Biochemist: What is the starting design, and how does it sit on its target?

The target, a barstar family protein from Bacteroidaceae: MKIIILNGKEQKTPTEVYNYIYEQLNDGYLLGKNAYALWDFLTTGVERPFKIKWINTEFFAQNNPQDFELLKELFNKLVNFDIEMKLDKKFEFSSNNISD

The starting nanobody: QVQLQESGGGLVQPGGSLRLSCAASGLSVSYLSVGWFRQAPGKEREFVAMISNLGGSTDYADSVKGRFTISRDNGKNTVYLQMDSLKPEDTAVYYCAATVHPRGPFNLPETYNSWGQGTQVTVSS

Backbone model:
Amino acid sequence: MKIIILNGKEQKTPTEVYNYIYEQLNDGYLLGKNAYALWDFLTTGVERPFKIKWINTEFFAQNNPQDFELLKELFNKLVNFDIEMKLDKKFEFSSNNISD
Amino acid sequence: QVQLQESGGGLVQPGGSLRLSCAASGLSVSYLSVGWFRQAPGKEREFVAMISNLGGSTDYADSVKGRFTISRDNGKNTVYLQMDSLKPEDTAVYYCAATVHPRGPFNLPETYNSWGQGTQVTVSS
Repeated sequence: MKIIILNGKEQKTPTEVYNYIYEQLNDGYLLGKNAYALWDFLTTGVERPFKIKWINTEFFAQNNPQDFELLKELFNKLVNFDIEMKLDKKFEFSSNNISD
Repeated sequence: QVQLQESGGGLVQPGGSLRLSCAASGLSVSYLSVGWFRQAPGKEREFVAMISNLGGSTDYADSVKGRFTISRDNGKNTVYLQMDSLKPEDTAVYYCAATVHPRGPFNLPETYNSWGQGTQVTVSS
């Protein structure tokens, strides 16, 4: 299973997050650097199973709060989407919690 | 496979209001980007409004901004188009459209792969 580790200390902007995911799962050259392109890619272009683990999220979230919430929504929605599609092998997502 | 059914069309006087419904089946509406389009006689289909499947972002055609409001009710698996301050030029067949995978601009019909059959809105002066 492919595991992608996003690190808030390394990917500090939304563009850096998109680029890193694409580099890990594709060469990233032809894909849009926005949440809708990422959603399309992760739902149709990536073989299951795979996992995204997001660590040190506070370093990304404090400077990109709206994009952080949007990407968390995306990843959580993708987990639920694979479940509702009744896939045998599924996408998994985890992140460290940010208290306050 | 996603199926869409519009309702709520009818005849209304200028300045009146209608609420259109787009009921989805086959998939939760929370995974769908939904757009409303309209087509008046002798004209091409035009974009009216959309609500995205991520972040709940909305957009409107300039001609309807401030008068129309799109919303989603996940519990009823339905997207609504509230139409206020209706004008004769709003007269058209209104279509809802949806996609899980928006692969183009939201204001283009080609971005959507599921379509309802339409509901008539007539604003009579």

Structural biologist: All structures here are computed, and each outcome is a forecast about binding rather than a measurement. Numbering is sequential along each chain, not by an antibody scheme. The nanobody sits against a helical surface, with CDR1 at the target's K77, F81 and E84, CDR2 at Y36, W39, E73 and L74, and CDR3 reaching across W39 to D40, T43 and T44. This design is our initial reference.

Biochemist: The first trial is Y31H. In CDR1, the binder's Y31 lies against the target's K77, F81 and E84, and hydrogen-bonds to E84. What happens?

Structural biologist: A large predicted loss. The binder can no longer be placed reliably, so there are no new contacts to read. Histidine may be too small and polar to cover this patch.

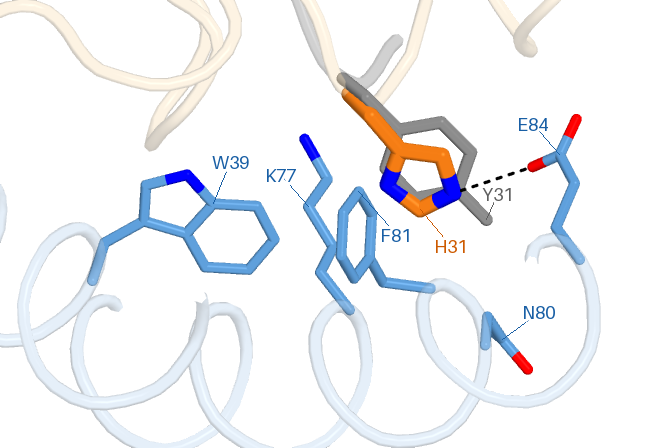
Y31H near the target's K77, F81 and E84, with the old side chain gray, the new one orange and target residues blue. Each close-up shows one of several predicted models, with close polar atoms joined by dashes; the discussion ignores those that don't recur across predictions.

Biochemist: What about R103N in CDR3? The arginine rests on the target's D40 and forms a salt bridge with it.

Structural biologist: It is predicted to be neutral. Asparagine only grazes D40, so the salt bridge seems to contribute little, perhaps because water competes for both charges.

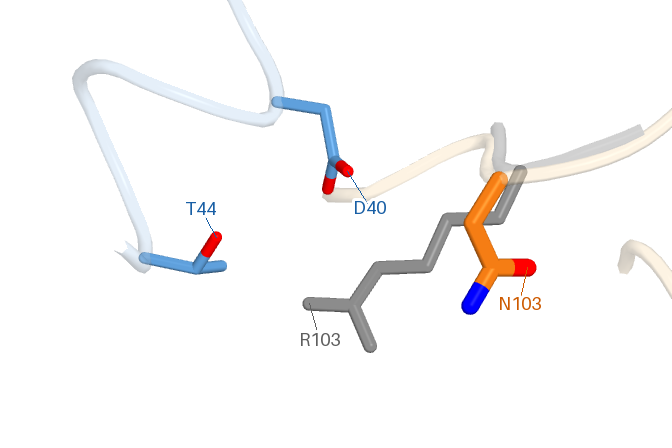
R103N beside the target's D40 and T44.

Biochemist: Take L27I/V100E. L27 just brushes the target's M85, while V100 lies against W39 and F81 and makes a backbone hydrogen bond to W39.

Structural biologist: The pair is predicted to impair binding. I27 lightly touches F81 and M85. E100 keeps the backbone bond but loses the aromatic packing. A carboxylate probably suits those rings poorly, though the two replacements cannot be separated.

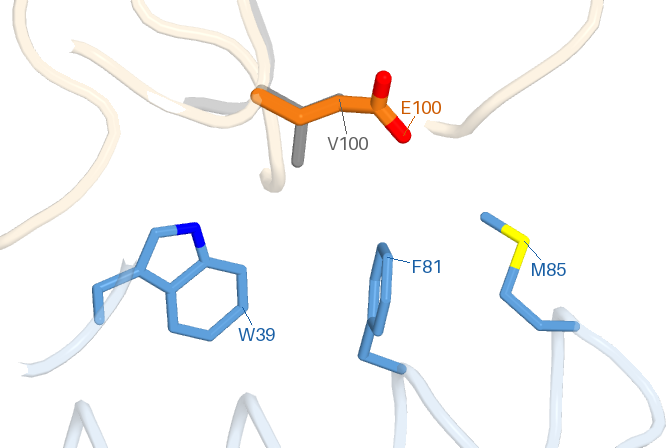
V100E near the target's W39, F81 and M85.

Biochemist: And Y31F/S57K? Y31 has its contacts with the target's K77, F81 and E84, and S57 in CDR2 grazes Y36.

Structural biologist: A predicted gain, and both replacements enter the reference. F31 gives up the hydrogen bond to E84 but adds contacts with W39 and N80, while K57 still only skims Y36. Without its hydroxyl the ring may settle better, but neither replacement is tested alone.

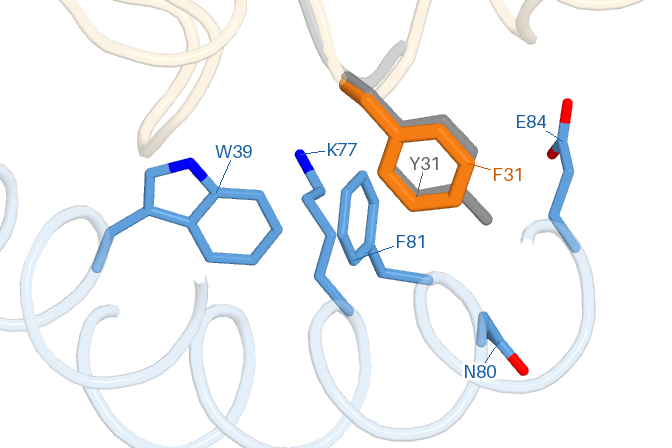
Y31F among the target's W39, K77, N80, F81 and E84.

Biochemist: How does N53Y/H101T fare? N53 makes a backbone hydrogen bond to the target's K77. H101 touches D40 and T44 and hydrogen-bonds to T43.

Structural biologist: The predicted effect is strongly negative, and no dependable binding arrangement emerges. Tyrosine could crowd CDR2, or threonine could be too short to reach T43, but there are no contacts to tell us.

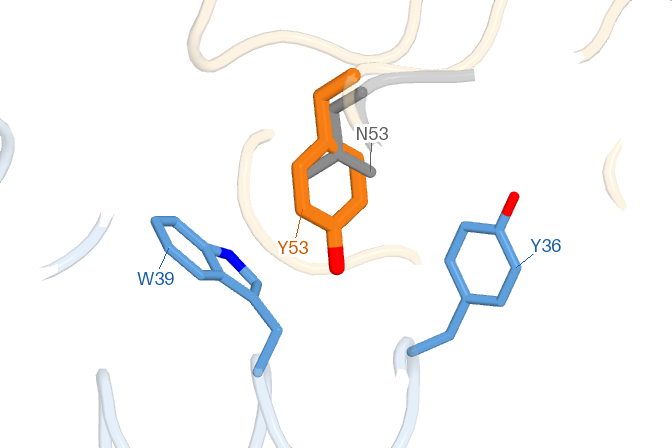
N53Y near the target's Y36 and W39.

Biochemist: What does H101N do, replacing that same histidine beside the target's D40, T43 and T44?

Structural biologist: It is predicted to improve binding and is carried forward. N101 keeps the hydrogen bond to T43 and the contact with D40, but lets go of T44. A compact amide may fit this polar spot more easily than a ring.

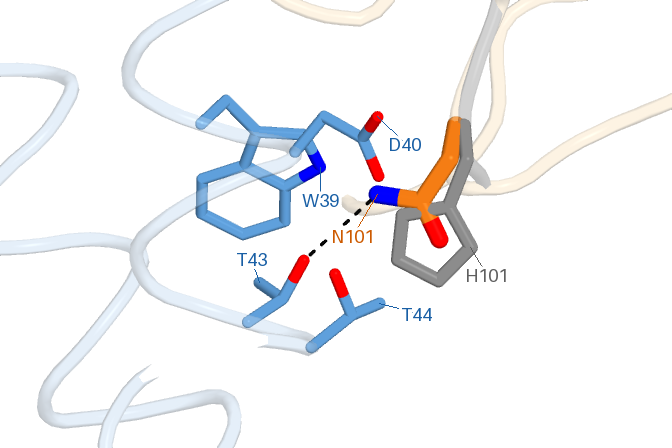
H101N among the target's W39, D40, T43 and T44.

Biochemist: Consider K57F/R103L. K57 skims the target's Y36, and R103 has its salt bridge with D40.

Structural biologist: Together they are predicted to be deleterious. F57 gets no better hold on Y36. L103 touches D40 without a salt bridge, and the binder's N101 gains a hydrogen bond to D40. Losing the bridge was tolerated in R103N, so the cost may come from leucine beside a charge or from a poorly buried phenylalanine.

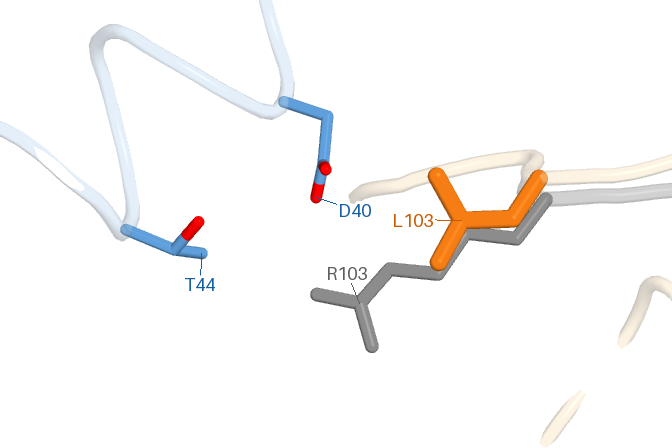
R103L beside the target's D40 and T44.

Biochemist: What about F31A/S52V? F31 contacts the target's W39, K77, N80, F81 and E84. S52 lies against Y36 and hydrogen-bonds to it.

Structural biologist: That brings a large predicted loss. A31 retains only W39, and V52 touches Y36 without the hydrogen bond. Elsewhere in the binder, F106 leaves Y36, L27 meets F81 and N101 bonds to D40. Removing the ring is a plausible cause, although valine may share the blame.

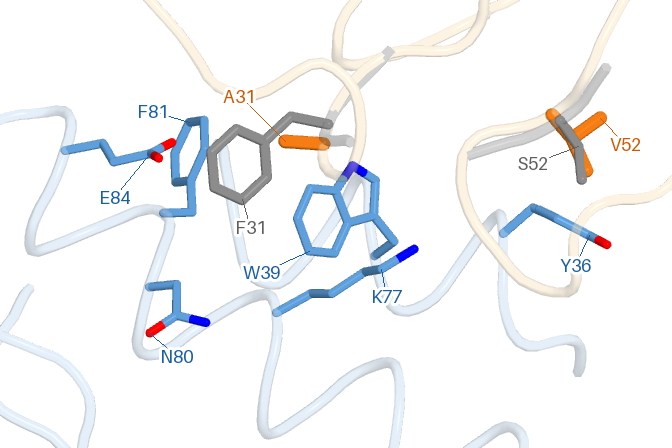
F31A/S52V with the target's Y36, W39, K77, F81 and E84.

Biochemist: In CDR1, S28 makes a backbone hydrogen bond to the target's E84. What does S28R do?

Structural biologist: Predicted binding is essentially unchanged, so serine stays. R28 rests against E84, but the backbone bond goes and no salt bridge forms. Nearby opposite charges do not necessarily pair.

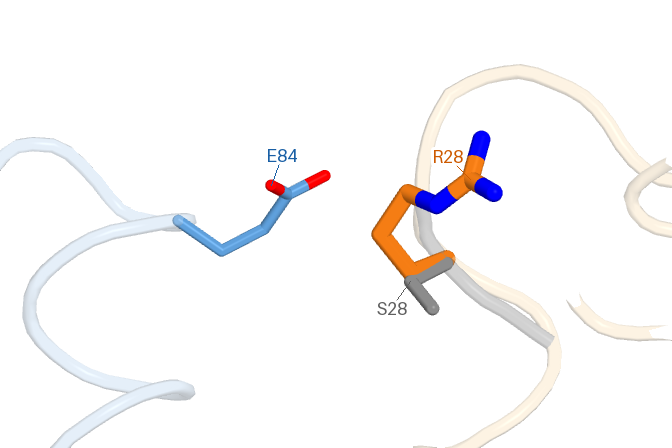
S28R beside the target's E84.

Biochemist: And F31W, where phenylalanine spans the target's W39, K77, N80, F81 and E84?

Structural biologist: It is predicted to impair binding severely. W31 hydrogen-bonds to E84 and keeps the other contacts except W39, but the binder's L27 and S28 both lose their hold on E84. The larger ring probably displaces CDR1, at a cost the new bond cannot repay.

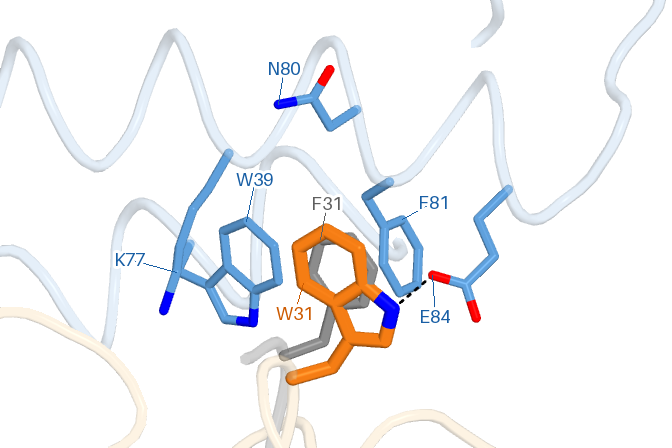
F31W among the target's W39, K77, N80, F81 and E84.

Biochemist: Take L54Y/V100Y. L54 nestles among the target's A35, Y36, W39 and L74, with a backbone hydrogen bond to Y36. V100 sits against W39 and F81.

Structural biologist: The predicted effect is heavily negative, with the binder's placement left uncertain. Both original side chains meet hydrophobic surfaces that may lack room for tyrosine, but either replacement could be responsible.

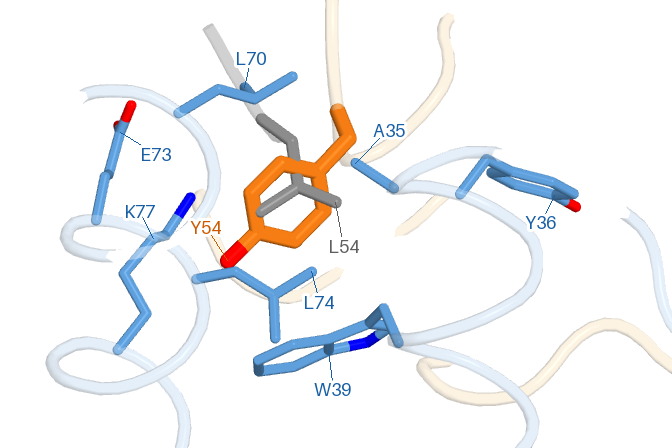
L54Y near the target's A35, Y36, W39 and L74.

Biochemist: How about L27K/L54F? L27 now leans on the target's E84, and L54 occupies its pocket by A35, Y36, W39 and L74.

Structural biologist: The predicted loss is large. K27 only brushes E84 and M85. F54 keeps touching Y36, W39 and L74 and reaches E73 and K77, but loses A35 and the backbone bond to Y36. The ring may sit less deeply than leucine, though lysine could also contribute.

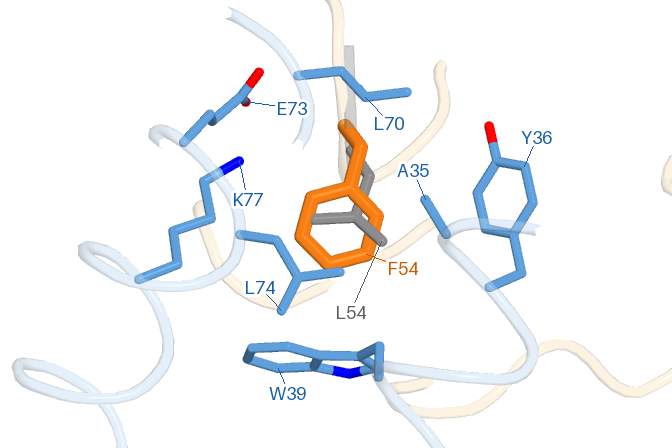
L54F among the target's A35, Y36, W39, E73, L74 and K77.

Biochemist: What does S52G do? The serine touches the target's Y36 and hydrogen-bonds to it.

Structural biologist: It is predicted to be beneficial and joins the reference. Glycine itself hardly meets Y36, but the binder's N53 gains a backbone hydrogen bond to that tyrosine, and K57 now rests against it. Removing the side chain seems to let the loop close around Y36.

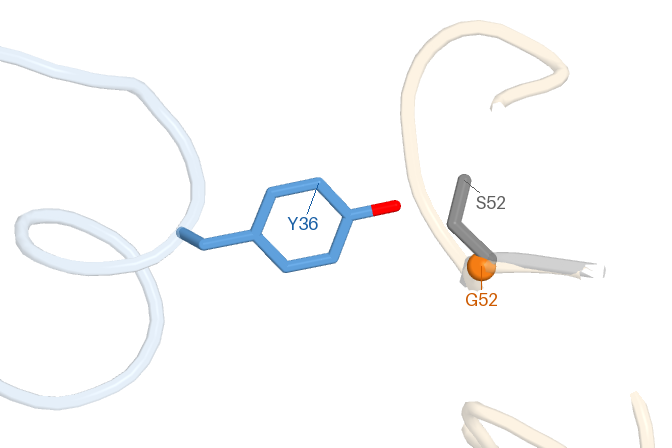
S52G beside the target's Y36.

Biochemist: In CDR3, F106 also lies against the target's Y36. What about F106M?

Structural biologist: The predicted effect is negligible, and phenylalanine stays. Methionine keeps the contact, suggesting that a flexible hydrophobic side chain serves about as well as a ring.

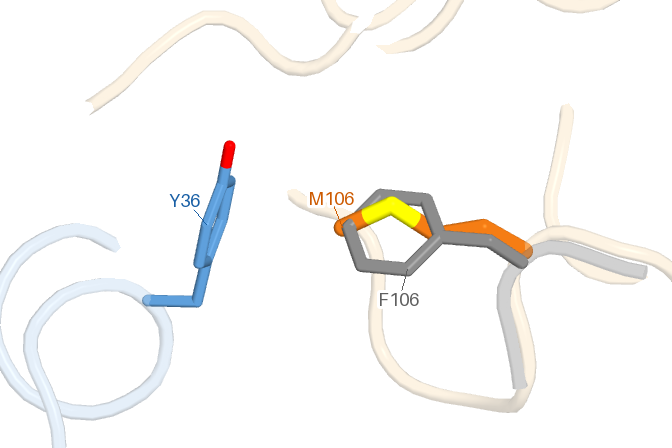
F106M beside the target's Y36.

Biochemist: And F31T/N101F? In this reference, F31 covers the target's K77, N80, F81 and E84, while N101 hydrogen-bonds to D40 and T43.

Structural biologist: The pair is predicted to be highly deleterious. T31 touches only F81. F101 lies against T43 and T44 with both hydrogen bonds gone, although the binder's R103 gains one to T44. Lost ring packing and lost polar pairing could each explain it.

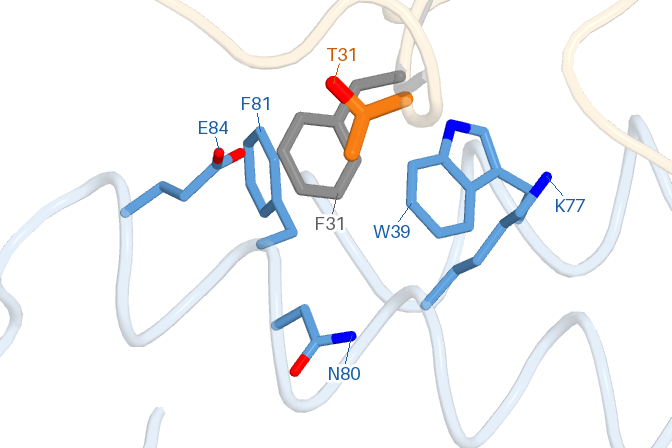
F31T near the target's K77, N80, F81 and E84.

Biochemist: Consider N53V/G55R. Both binder residues make backbone hydrogen bonds, N53 to the target's Y36 and K77, and G55 to E73.

Structural biologist: Binding is predicted to be greatly impaired. V53 touches Y36, W39 and K77 but loses the bond to K77. R55 keeps its backbone bond and adds a salt bridge with E73. Meanwhile, the binder's L54 shifts off W39 toward L70 and K77. The replacements may distort the loop, since asparagine and glycine allow backbone shapes that other residues disfavor.

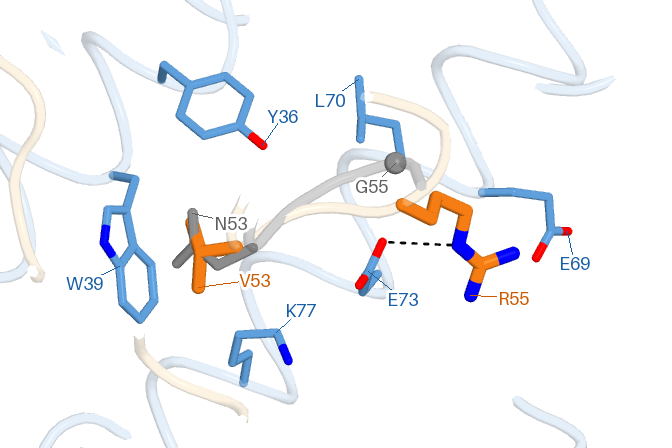
N53V/G55R with the target's Y36, W39, E73 and K77.

Biochemist: Which design is best overall?

Structural biologist: The one carrying Y31F/S52G/S57K/H101N, which has a confidently modelled interface and a large predicted gain over the start.

Its sequence: QVQLQESGGGLVQPGGSLRLSCAASGLSVSFLSVGWFRQAPGKEREFVAMIGNLGGKTDYADSVKGRFTISRDNGKNTVYLQMDSLKPEDTAVYYCAATVNPRGPFNLPETYNSWGQGTQVTVSS

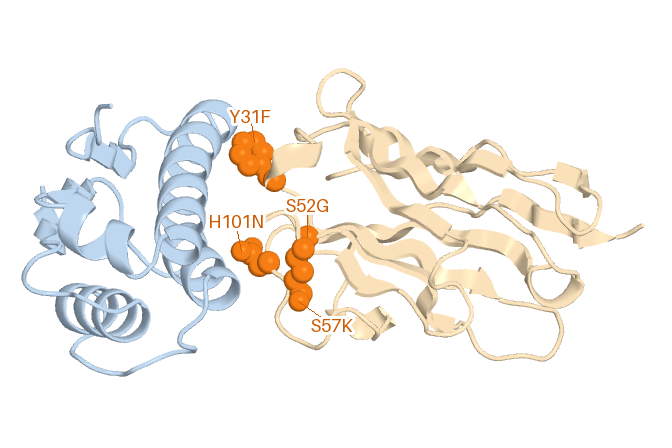
The whole final complex, with the target pale blue, the binder pale orange and side chains that differ from the start as orange spheres.

Biochemist: So what does this target want from a binder?

Structural biologist: The predictions favor phenylalanine at binder position 31, against the target's K77, F81 and E84, and moderately sized aliphatic residues at 54 and 100, on either side of W39. They favor glycine at 52, apparently making room around Y36, and a small amide at 101 to bond with D40 and T43. The best design also keeps N53 and G55, whose backbones bond to the target. There is some freedom at 28, 103 and 106.

They disfavor histidine or tryptophan at 31. Small residues there, aromatics at 54, and charge or bulk at 100 also look unwise, although those appear only in paired replacements. Throughout, a snug fit and preserved loop shape seem to matter more than an extra hydrogen bond or salt bridge.